Designing a nanobody against bacteriohemerythrin

An aspartate, flanked by a methionine and a tryptophan, put a negative charge in the middle of a largely greasy stretch of helix. That helix belonged to the target, a bacteriohemerythrin from Bacteroidia, and a nanobody was modelled against it.

Target sequence: MTIEWNEKFSVSNTAIDAEHKSLFDALNSFYQGVQSGASNESLAALLTKLADYAATHFRSEEIFMKKIGFPELDRHKQEHQAFAEKIGGFLESYNSGKAPASFEVTHFIMDWIVNHIKREDMKYAKFSQGR

Starting nanobody: QVQLQESGGGLVQAGGSLRLSCTTSGLDDDDATLSWFRQAPGEEREFVGAIMVEFDLTDYADSVKGRFTISRDNAKNTFYLQMNSLKTEDTAVYYCAARRFGSPIFRSEKYYWGQGTQVTVSS

This is the structural model for those sequences.
Amino acid sequence: MTIEWNEKFSVSNTAIDAEHKSLFDALNSFYQGVQSGASNESLAALLTKLADYAATHFRSEEIFMKKIGFPELDRHKQEHQAFAEKIGGFLESYNSGKAPASFEVTHFIMDWIVNHIKREDMKYAKFSQGR
Amino acid sequence: QVQLQESGGGLVQAGGSLRLSCTTSGLDDDDATLSWFRQAPGEEREFVGAIMVEFDLTDYADSVKGRFTISRDNAKNTFYLQMNSLKTEDTAVYYCAARRFGSPIFRSEKYYWGQGTQVTVSS
């Protein structure tokens, strides 16, 4: 079972769309680890990779939003910061041996990415096109 | 407002089957994660399974994998838990739940809960 990027997620920016596709790939790798019963060490490593990829991607988005003068940039950055904090909490749980319910980690990340792209990222996409 | 209502609980013999229903209202349509949880007396509520509507993906707790199936009827705002090969340890109050969506600030992830329906599996 896989989570696949499709045209509904396009923000009409080829570089950002490619980064979104790679973010879905990282989520799928974590999900496959959960489904295969990977160790807490392995899941923490996959989640760290996802977190690192997300951080790089968030910087790209924030640079783009600044470049175009997107008026809600600060609020959008708050969404990015809140995600990073939540992922850090999940990582701490894996590393402390108090493993979270891994399906909840997967479901949170999936729900966040889907809603963030479709609702929040679309705002800067529409703003960029209306300039 | 979001509202959820379970139905279909009851008494069933071990090895038997039962289908629970959850009727939903007030959800934003295509971004919902719809879940089933259960709680036995004196225990914490535990995850049973979920459907992530955007991708039509289902996920299950290990204890019920292969025995329980989630499905939904898009036209009726209803999702189901089909429970097969029931065991006495499946005895619990079953809750349907929906995850909150659409907030630009996700600081507090919150489930909306149904009132629960009792499932009792006798030996």
């Amino acid at each position: 079972m896989t989570i696949e990027w499709n045209e509904k997620f396009s923000v009409s920016n080829t570089a950002i769309d490619a980064e979104h596709k790679s973010l879905f790939d990282a989520l799928n790798s974590f999900y496959q680890g959960v489904q295969s019963g990977a160790s807490n060490e392995s899941l923490a490593a996959l989640l760290t990779k996802l977190a690192d990829y997300a951080a790089t991607h968030f910087r790209s988005e924030e640079i783009f939003m600044k470049k175009i003068g997107f008026p809600e940039l600060d609020r959008h950055k708050q969404e990015h910061q809140a995600f990073a904090e939540k992922i850090g909490g999940f990582l701490e749980s894996y590393n402390s041996g108090k493993a979270p319910a891994s399906f909840e980690v997967t479901h949170f990340i999936m729900d966040w990415i889907v809603n963030h792209i479709k609702r929040e990222d679309m705002k800067y996409a529409k703003f960029s096109q209306g300039r | 407002q979001v509202q959820l209502q379970e139905s279909g609980g009851g008494l069933v013999q071990a090895g038997g089957s039962l289908r629970l229903s959850c009727t939903t209202s007030g959800l934003d349509d295509d971004d919902a994660t719809l879940s089933w949880f259960r709680q036995a007396p004196g225990e914490e509520r535990e995850f049973v399974g979920a459907i992530m509507v955007e991708f039509d993906l289902t996920d299950y707790a290990d204890s019920v994998k292969g025995r329980f199936t989630i499905s939904r009827d898009n036209a009726k705002n209803t999702f189901y838990l089909q429970m097969n090969s029931l065991k006495t340890e499946d005895t619990a109050v079953y809750y349907c739940a929906a995850r909150r969506f659409g907030s630009p600030i996700f600081r507090s992830e919150k489930y909306y809960w149904g009132q629960g329906t009792q499932v009792t599996v006798s030996s």

Residues were numbered sequentially along each chain, not by an antibody scheme. The aspartate was target Asp111, met in the starting model by binder Thr33 and Arg99. Nearby, binder Asp30 and Asp31 paired with target Lys118, while the binder's CDR2 loop lay across target Ile3, Phe9, Met110 and Val114.

All structures and binding effects here came from computed models of the complex, not from measurements. At each step, a script made one or two swaps in the template, meaning the best nanobody so far.

1. Swapping Pro104 to Asn in CDR3 was predicted to impair binding. The proline had only grazed target Arg75, Glu79 and Glu120, yet without it the nanobody could not be placed reliably. Such faint contacts did not explain the loss, though proline's rigid ring may have helped shape the loop.

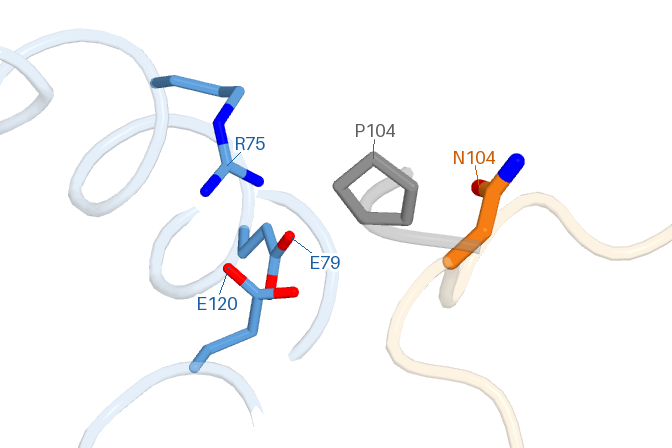
Binder Pro104 to Asn near target Arg75, Glu79 and Glu120, with the old side chain gray, the new one orange and target residues blue. Only one of the repeated predictions is pictured each time, with dashes for its possible hydrogen bonds; the discussion ignores those that don't recur across predictions.

2. Met52 to Leu in CDR2 came with Pro104 to Tyr, and the predicted effect was negative. Met52 had rested against target His107 and Met110, while Pro104 sat at the fringe. No dependable pose emerged. Branched leucine might have fitted less well than flexible methionine, or the loop might have missed its proline, but the two effects could not be separated.

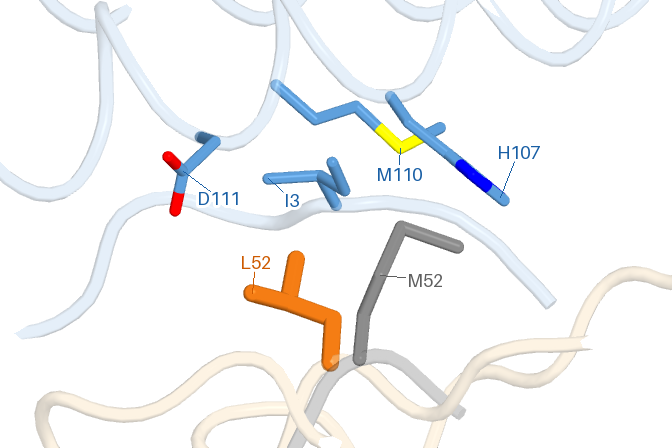
Binder Met52 to Leu, with target Ile3, His107, Met110 and Asp111.

3. Changing Asp31 to Leu in CDR1 and Ala50 to Gln in CDR2 was expected to hurt. Asp31 had formed salt bridges with target Lys118 and Arg119, which an uncharged leucine could not replace. Ala50 had just brushed target His107, where glutamine may have been too bulky. The resulting complex was too uncertain to test either idea.

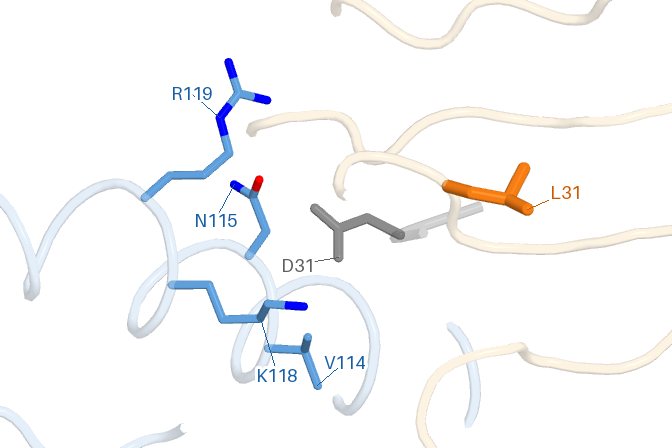
Binder Asp31 to Leu beside target Val114, Asn115, Lys118 and Arg119.

4. With Glu109 to Pro in CDR3, the nanobody was expected to be a weaker binder. The glutamate had leaned on target Phe108, and the variant had no convincing placement. Proline lacks a backbone NH and restricts the chain, so it may have distorted the loop as well as removing that contact.

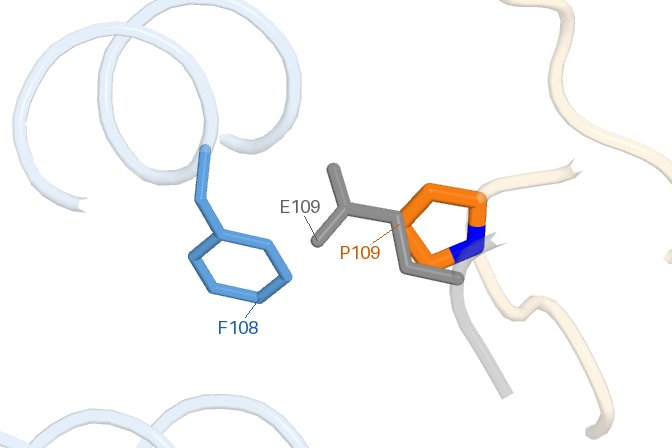
Binder Glu109 to Pro next to target Phe108.

5. Ala50 to Ser, on its own, was predicted to be damaging. The alanine had scarcely reached target His107, but one added hydroxyl left the binding mode unresolved. The contacts offered no clear reason, and the starting design remained the template.

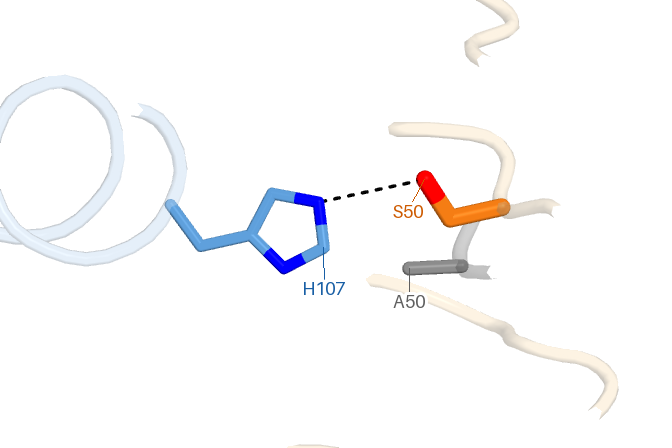
Binder Ala50 to Ser alongside target His107.

6. Thr33 to Lys in CDR1 and Glu109 to Trp were together predicted to be tolerated, with little net change. Position 33 traded a hydrogen bond to target Asp111 for a salt bridge, and position 109 left target Phe108 for Asp111, Trp112 and Asn115. The nanobody also shifted, losing contacts that included binder Glu54's salt bridge to target Lys8 and binder Phe55's packing against target Ile3. Gains and losses may have cancelled, and neither swap was kept.

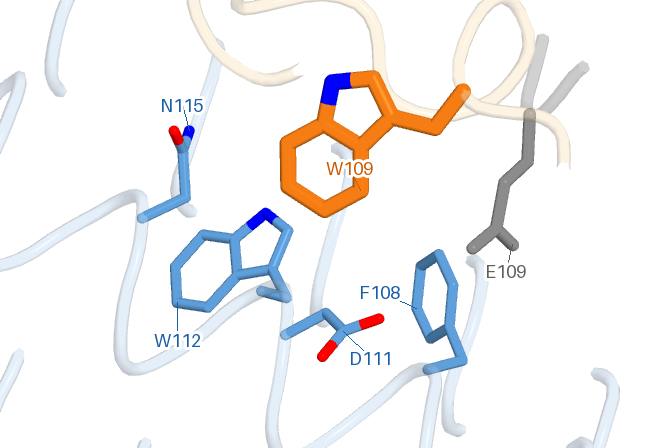
Binder Glu109 to Trp among target Phe108, Asp111, Trp112 and Asn115.

7. The swap of Met52 to Phe was predicted to improve binding, and the variant became the template. Methionine had touched target His107 and Met110, whereas the ring settled against Met110. Since no new partner appeared, the benefit may have come from a stiffer, flatter side chain fitting that hydrophobic surface better.

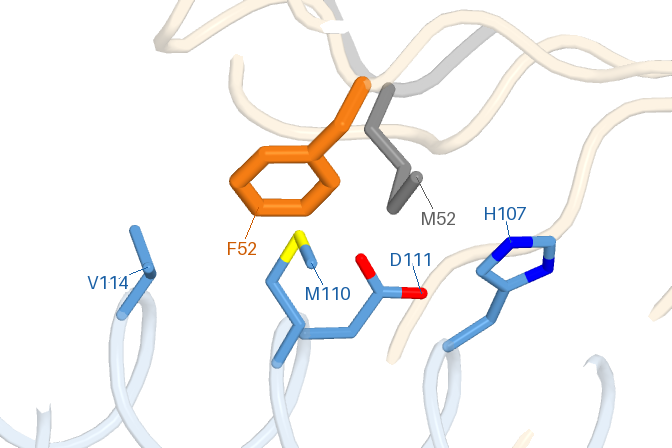
Binder Met52 to Phe, with target His107, Met110, Asp111 and Val114.

8. For Glu54 to Trp in CDR2 with Phe101 to Pro in CDR3, the predicted effect was positive, and both were carried forward. Glu54 had made salt bridges to target Lys8 and Lys118. Tryptophan gave those up but lay against both lysines, Phe9, Val114 and Ile117, with a backbone hydrogen bond to Lys8. The long hydrocarbon stems of lysines can make good partners for an aromatic ring. Position 101, by then resting on target Phe108 and Trp112, switched to Val114, Asn115 and Arg119. Either swap, or both, could have supplied the gain.

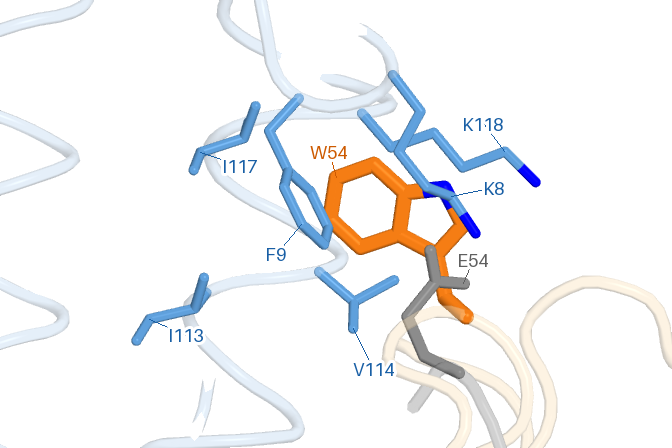
Binder Glu54 to Trp amid target Lys8, Phe9, Ile113, Val114, Ile117 and Lys118.

9. Phe52 to Val was predicted to impair binding severely. In the current template the ring spanned target Met1, His107 and Met110, and with valine no credible complex formed. Valine was probably too short to cover a surface that phenylalanine and methionine could both reach, suggesting that hydrophobicity alone was not enough.

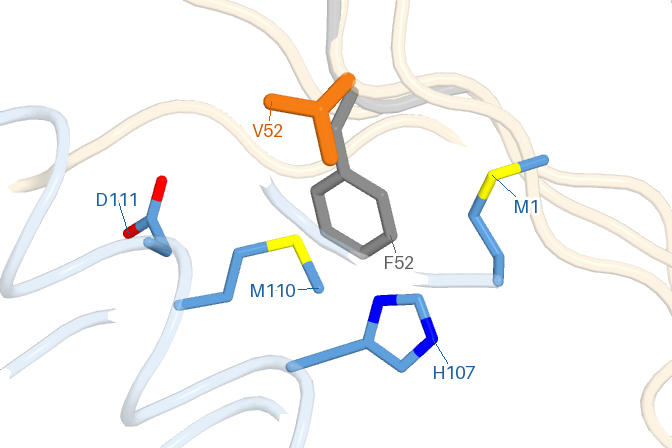
Binder Phe52 to Val near target Met1, His107, Met110 and Asp111.

10. Two CDR3 swaps, Arg99 to Tyr and Pro104 to Ala, were expected to make a much weaker binder. Arg99 had supplied a salt bridge to target Asp111, and Pro104 had by now nestled against target Ala82, Phe108 and Trp112. The variant's position was uncertain. Losing the charge pair, loosening the loop or both could have been responsible.

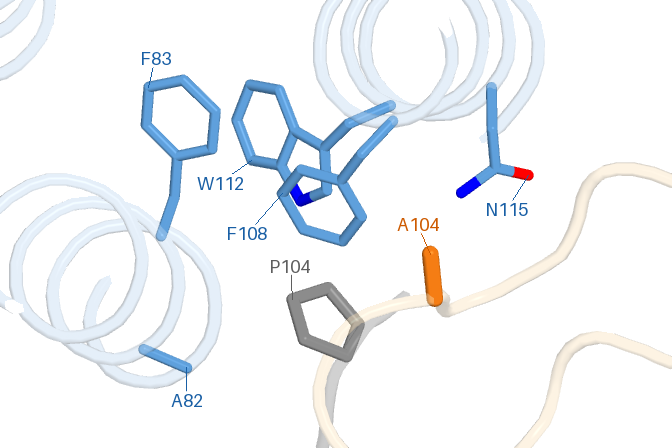
Binder Pro104 to Ala, with target Ala82, Phe83, Phe108, Trp112 and Asn115.

11. Asp59 to Ile in CDR2 was predicted to be highly damaging. The aspartate had touched target Met1 and Tyr31 and made hydrogen bonds to Tyr31 and His107. Isoleucine's side chain could form neither bond, and the model found no trustworthy arrangement. This single swap suggested that those polar links anchored one edge of the interface.

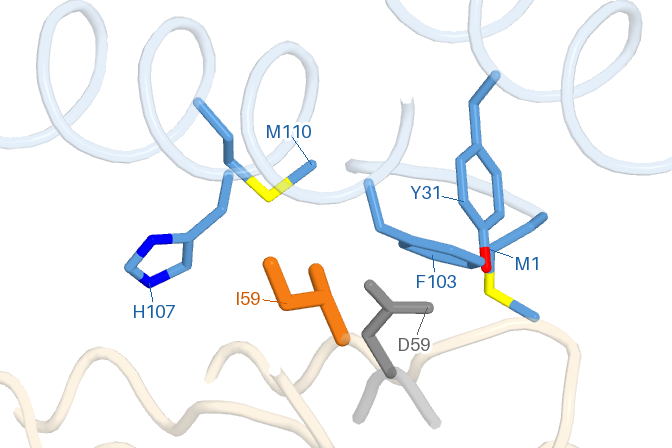
Binder Asp59 to Ile beside target Met1, Tyr31, Phe103, His107 and Met110.

12. Pairing Asp31 to Phe with Phe55 to Leu in CDR2 had a strongly negative predicted effect. The first removed the charge that engaged target Lys118 and Arg119. The second shrank a side chain that had covered target Ile3, Phe9, Met110, Ile113 and Val114. With no reliable structure and two plausible causes, the blame could not be assigned.

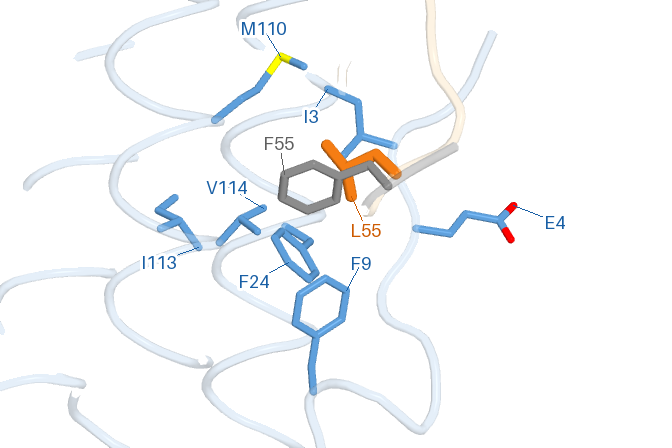
Binder Phe55 to Leu among target Ile3, Glu4, Phe9, Phe24, Met110, Ile113 and Val114.

13. Gly102 to Tyr and Ile105 to Thr, both in CDR3, were predicted to be advantageous and entered the template. Glycine had only skimmed target Asp111 and Asn115. Tyrosine pressed against target Phe108, Asp111 and Trp112, with a backbone-to-backbone hydrogen bond to Asp111 and another backbone hydrogen bond to Asn115. Threonine gave up isoleucine's packing on target Gln78 and Ala82 and found no steady partner. The contacts pointed toward the tyrosine, although it was never tested alone.

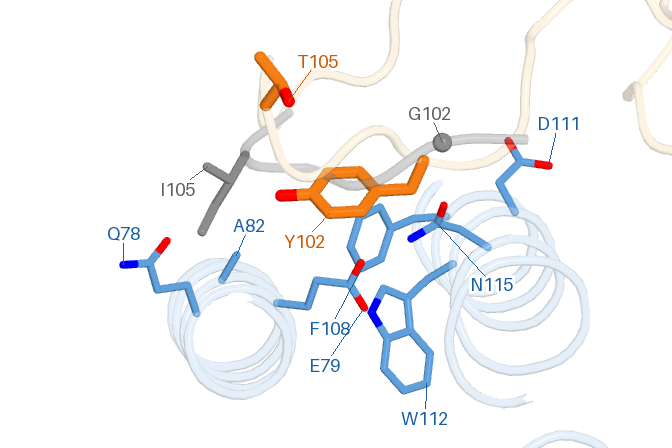
Binder Gly102 to Tyr and Ile105 to Thr, with target Gln78, Glu79, Ala82, Phe108, Asp111, Trp112 and Asn115.

14. Phe55 to Trp was expected to help, and it was kept. The larger ring retained target Ile3, Phe9, Met110, Ile113 and Val114, reached Phe24 and made a hydrogen bond to the backbone of Met110. Binder Phe52 lost its contact with target Met1. Tryptophan apparently suited this pocket by filling more of it and offering a ring NH that phenylalanine lacked.

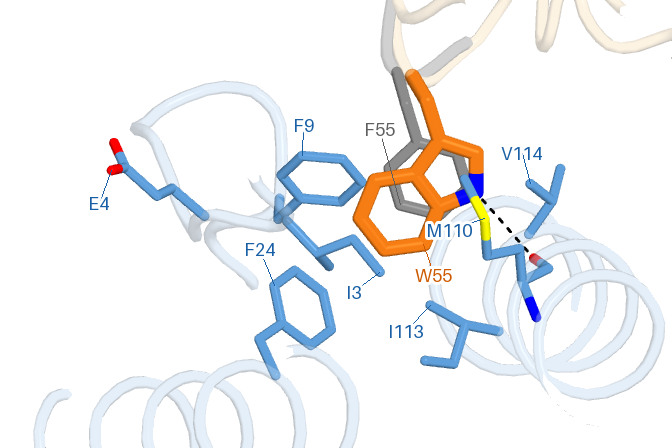
Binder Phe55 to Trp amid target Ile3, Glu4, Phe9, Phe24, Met110, Ile113 and Val114.

15. The predicted effect of Thr105 to Phe was roughly neutral, so threonine stayed. It had hovered at the edge of target Arg75 and Glu79, whereas phenylalanine lay against both and against Gln78. Covering these polar, probably exposed side chains with a greasy ring seemed to offer little.

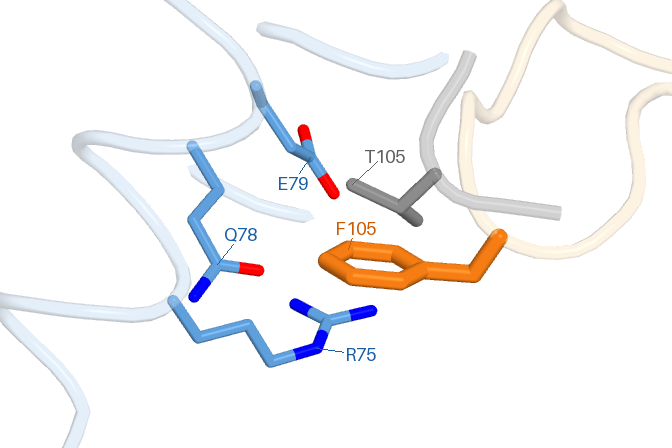
Binder Thr105 to Phe next to target Arg75, Gln78 and Glu79.

16. Asp30 to Lys in CDR1, combined with Asp59 to Leu, was expected to hurt badly. Lysine put a positive charge where Asp30 had paired with target Lys118, and leucine removed the group that hydrogen-bonded to target Tyr31 and His107. The nanobody could not be positioned with confidence. The result echoed step 11, so the charge reversal's own cost remained unknown.

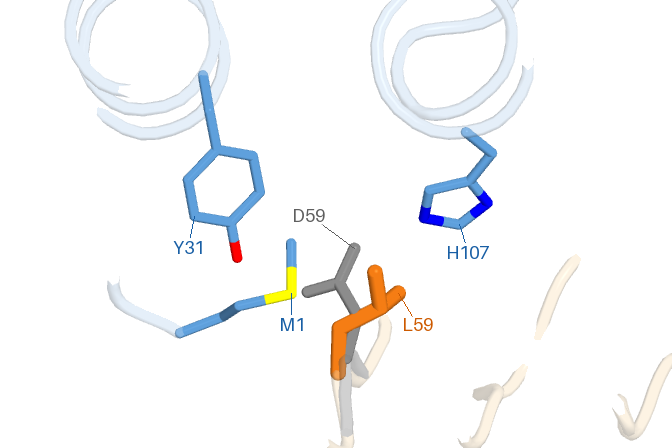
Binder Asp59 to Leu, laid onto the earlier design's pose, with target Met1, Tyr31 and His107.

17. Trp54 to Asp with Tyr102 to Leu was predicted to impair binding greatly. Aspartate made a salt bridge to target Lys118 but lost tryptophan's broad packing. Leucine still touched target Phe108 and Asp111, without the Trp112 contact or the backbone hydrogen bonds. The nanobody shifted, picking up target Gln35 while binder Asp30 and Asp31 lost their salt bridges to Lys118. The new contacts apparently could not offset these combined losses.

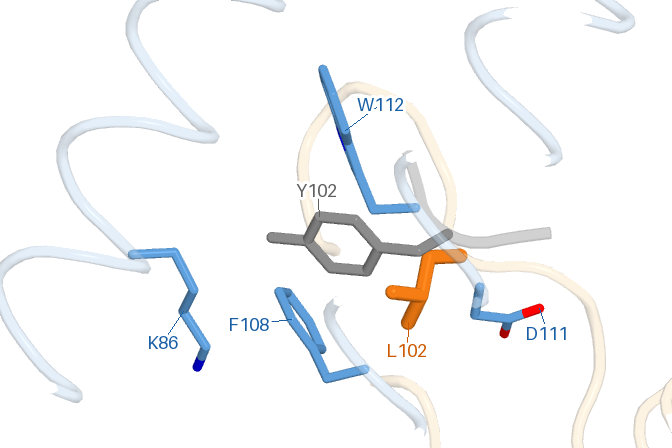
Binder Tyr102 to Leu near target Lys86, Phe108, Asp111 and Trp112.

The best design was the template from step 14, carrying Met52 to Phe, Glu54 to Trp, Phe55 to Trp, Phe101 to Pro, Gly102 to Tyr and Ile105 to Thr. Its interface was modelled with confidence, and it was expected to be a far stronger binder than the starting nanobody.

Final nanobody: QVQLQESGGGLVQAGGSLRLSCTTSGLDDDDATLSWFRQAPGEEREFVGAIFVWWDLTDYADSVKGRFTISRDNAKNTFYLQMNSLKTEDTAVYYCAARRPYSPTFRSEKYYWGQGTQVTVSS

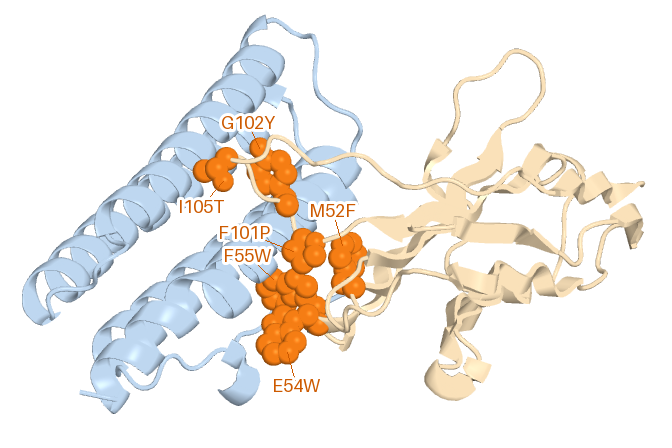
The whole final complex, with the target pale blue, the binder pale orange and side chains that differ from the start as orange spheres.

For this target, the predictions favored large aromatic side chains in CDR2: phenylalanine at 52 against target Met110, and tryptophan at 55 in the pocket around target Phe9, Phe24 and Ile113. Binder Trp54, beside target Lys8 and Val114, and Tyr102, over target Phe108 and Trp112, extended that packing, though each arrived with a second swap.

They also favored keeping the polar contacts around those rings. The clearest case was binder Asp59, hydrogen-bonded to target Tyr31 and His107. Paired swaps gave less direct support for acidic residues at 30 and 31 facing target Lys118 and Arg119, and for arginine at 99 facing target Asp111.

The changes to avoid, by these predictions, were greasy replacements for those polar residues, a short side chain at 52, a larger residue than alanine at 50, proline at 109 and loss of the proline at 104. Extra bulk at the polar rim near position 105 brought no predicted gain. The models preferred it over the target's hydrophobic surface, with the surrounding polar anchors left in place.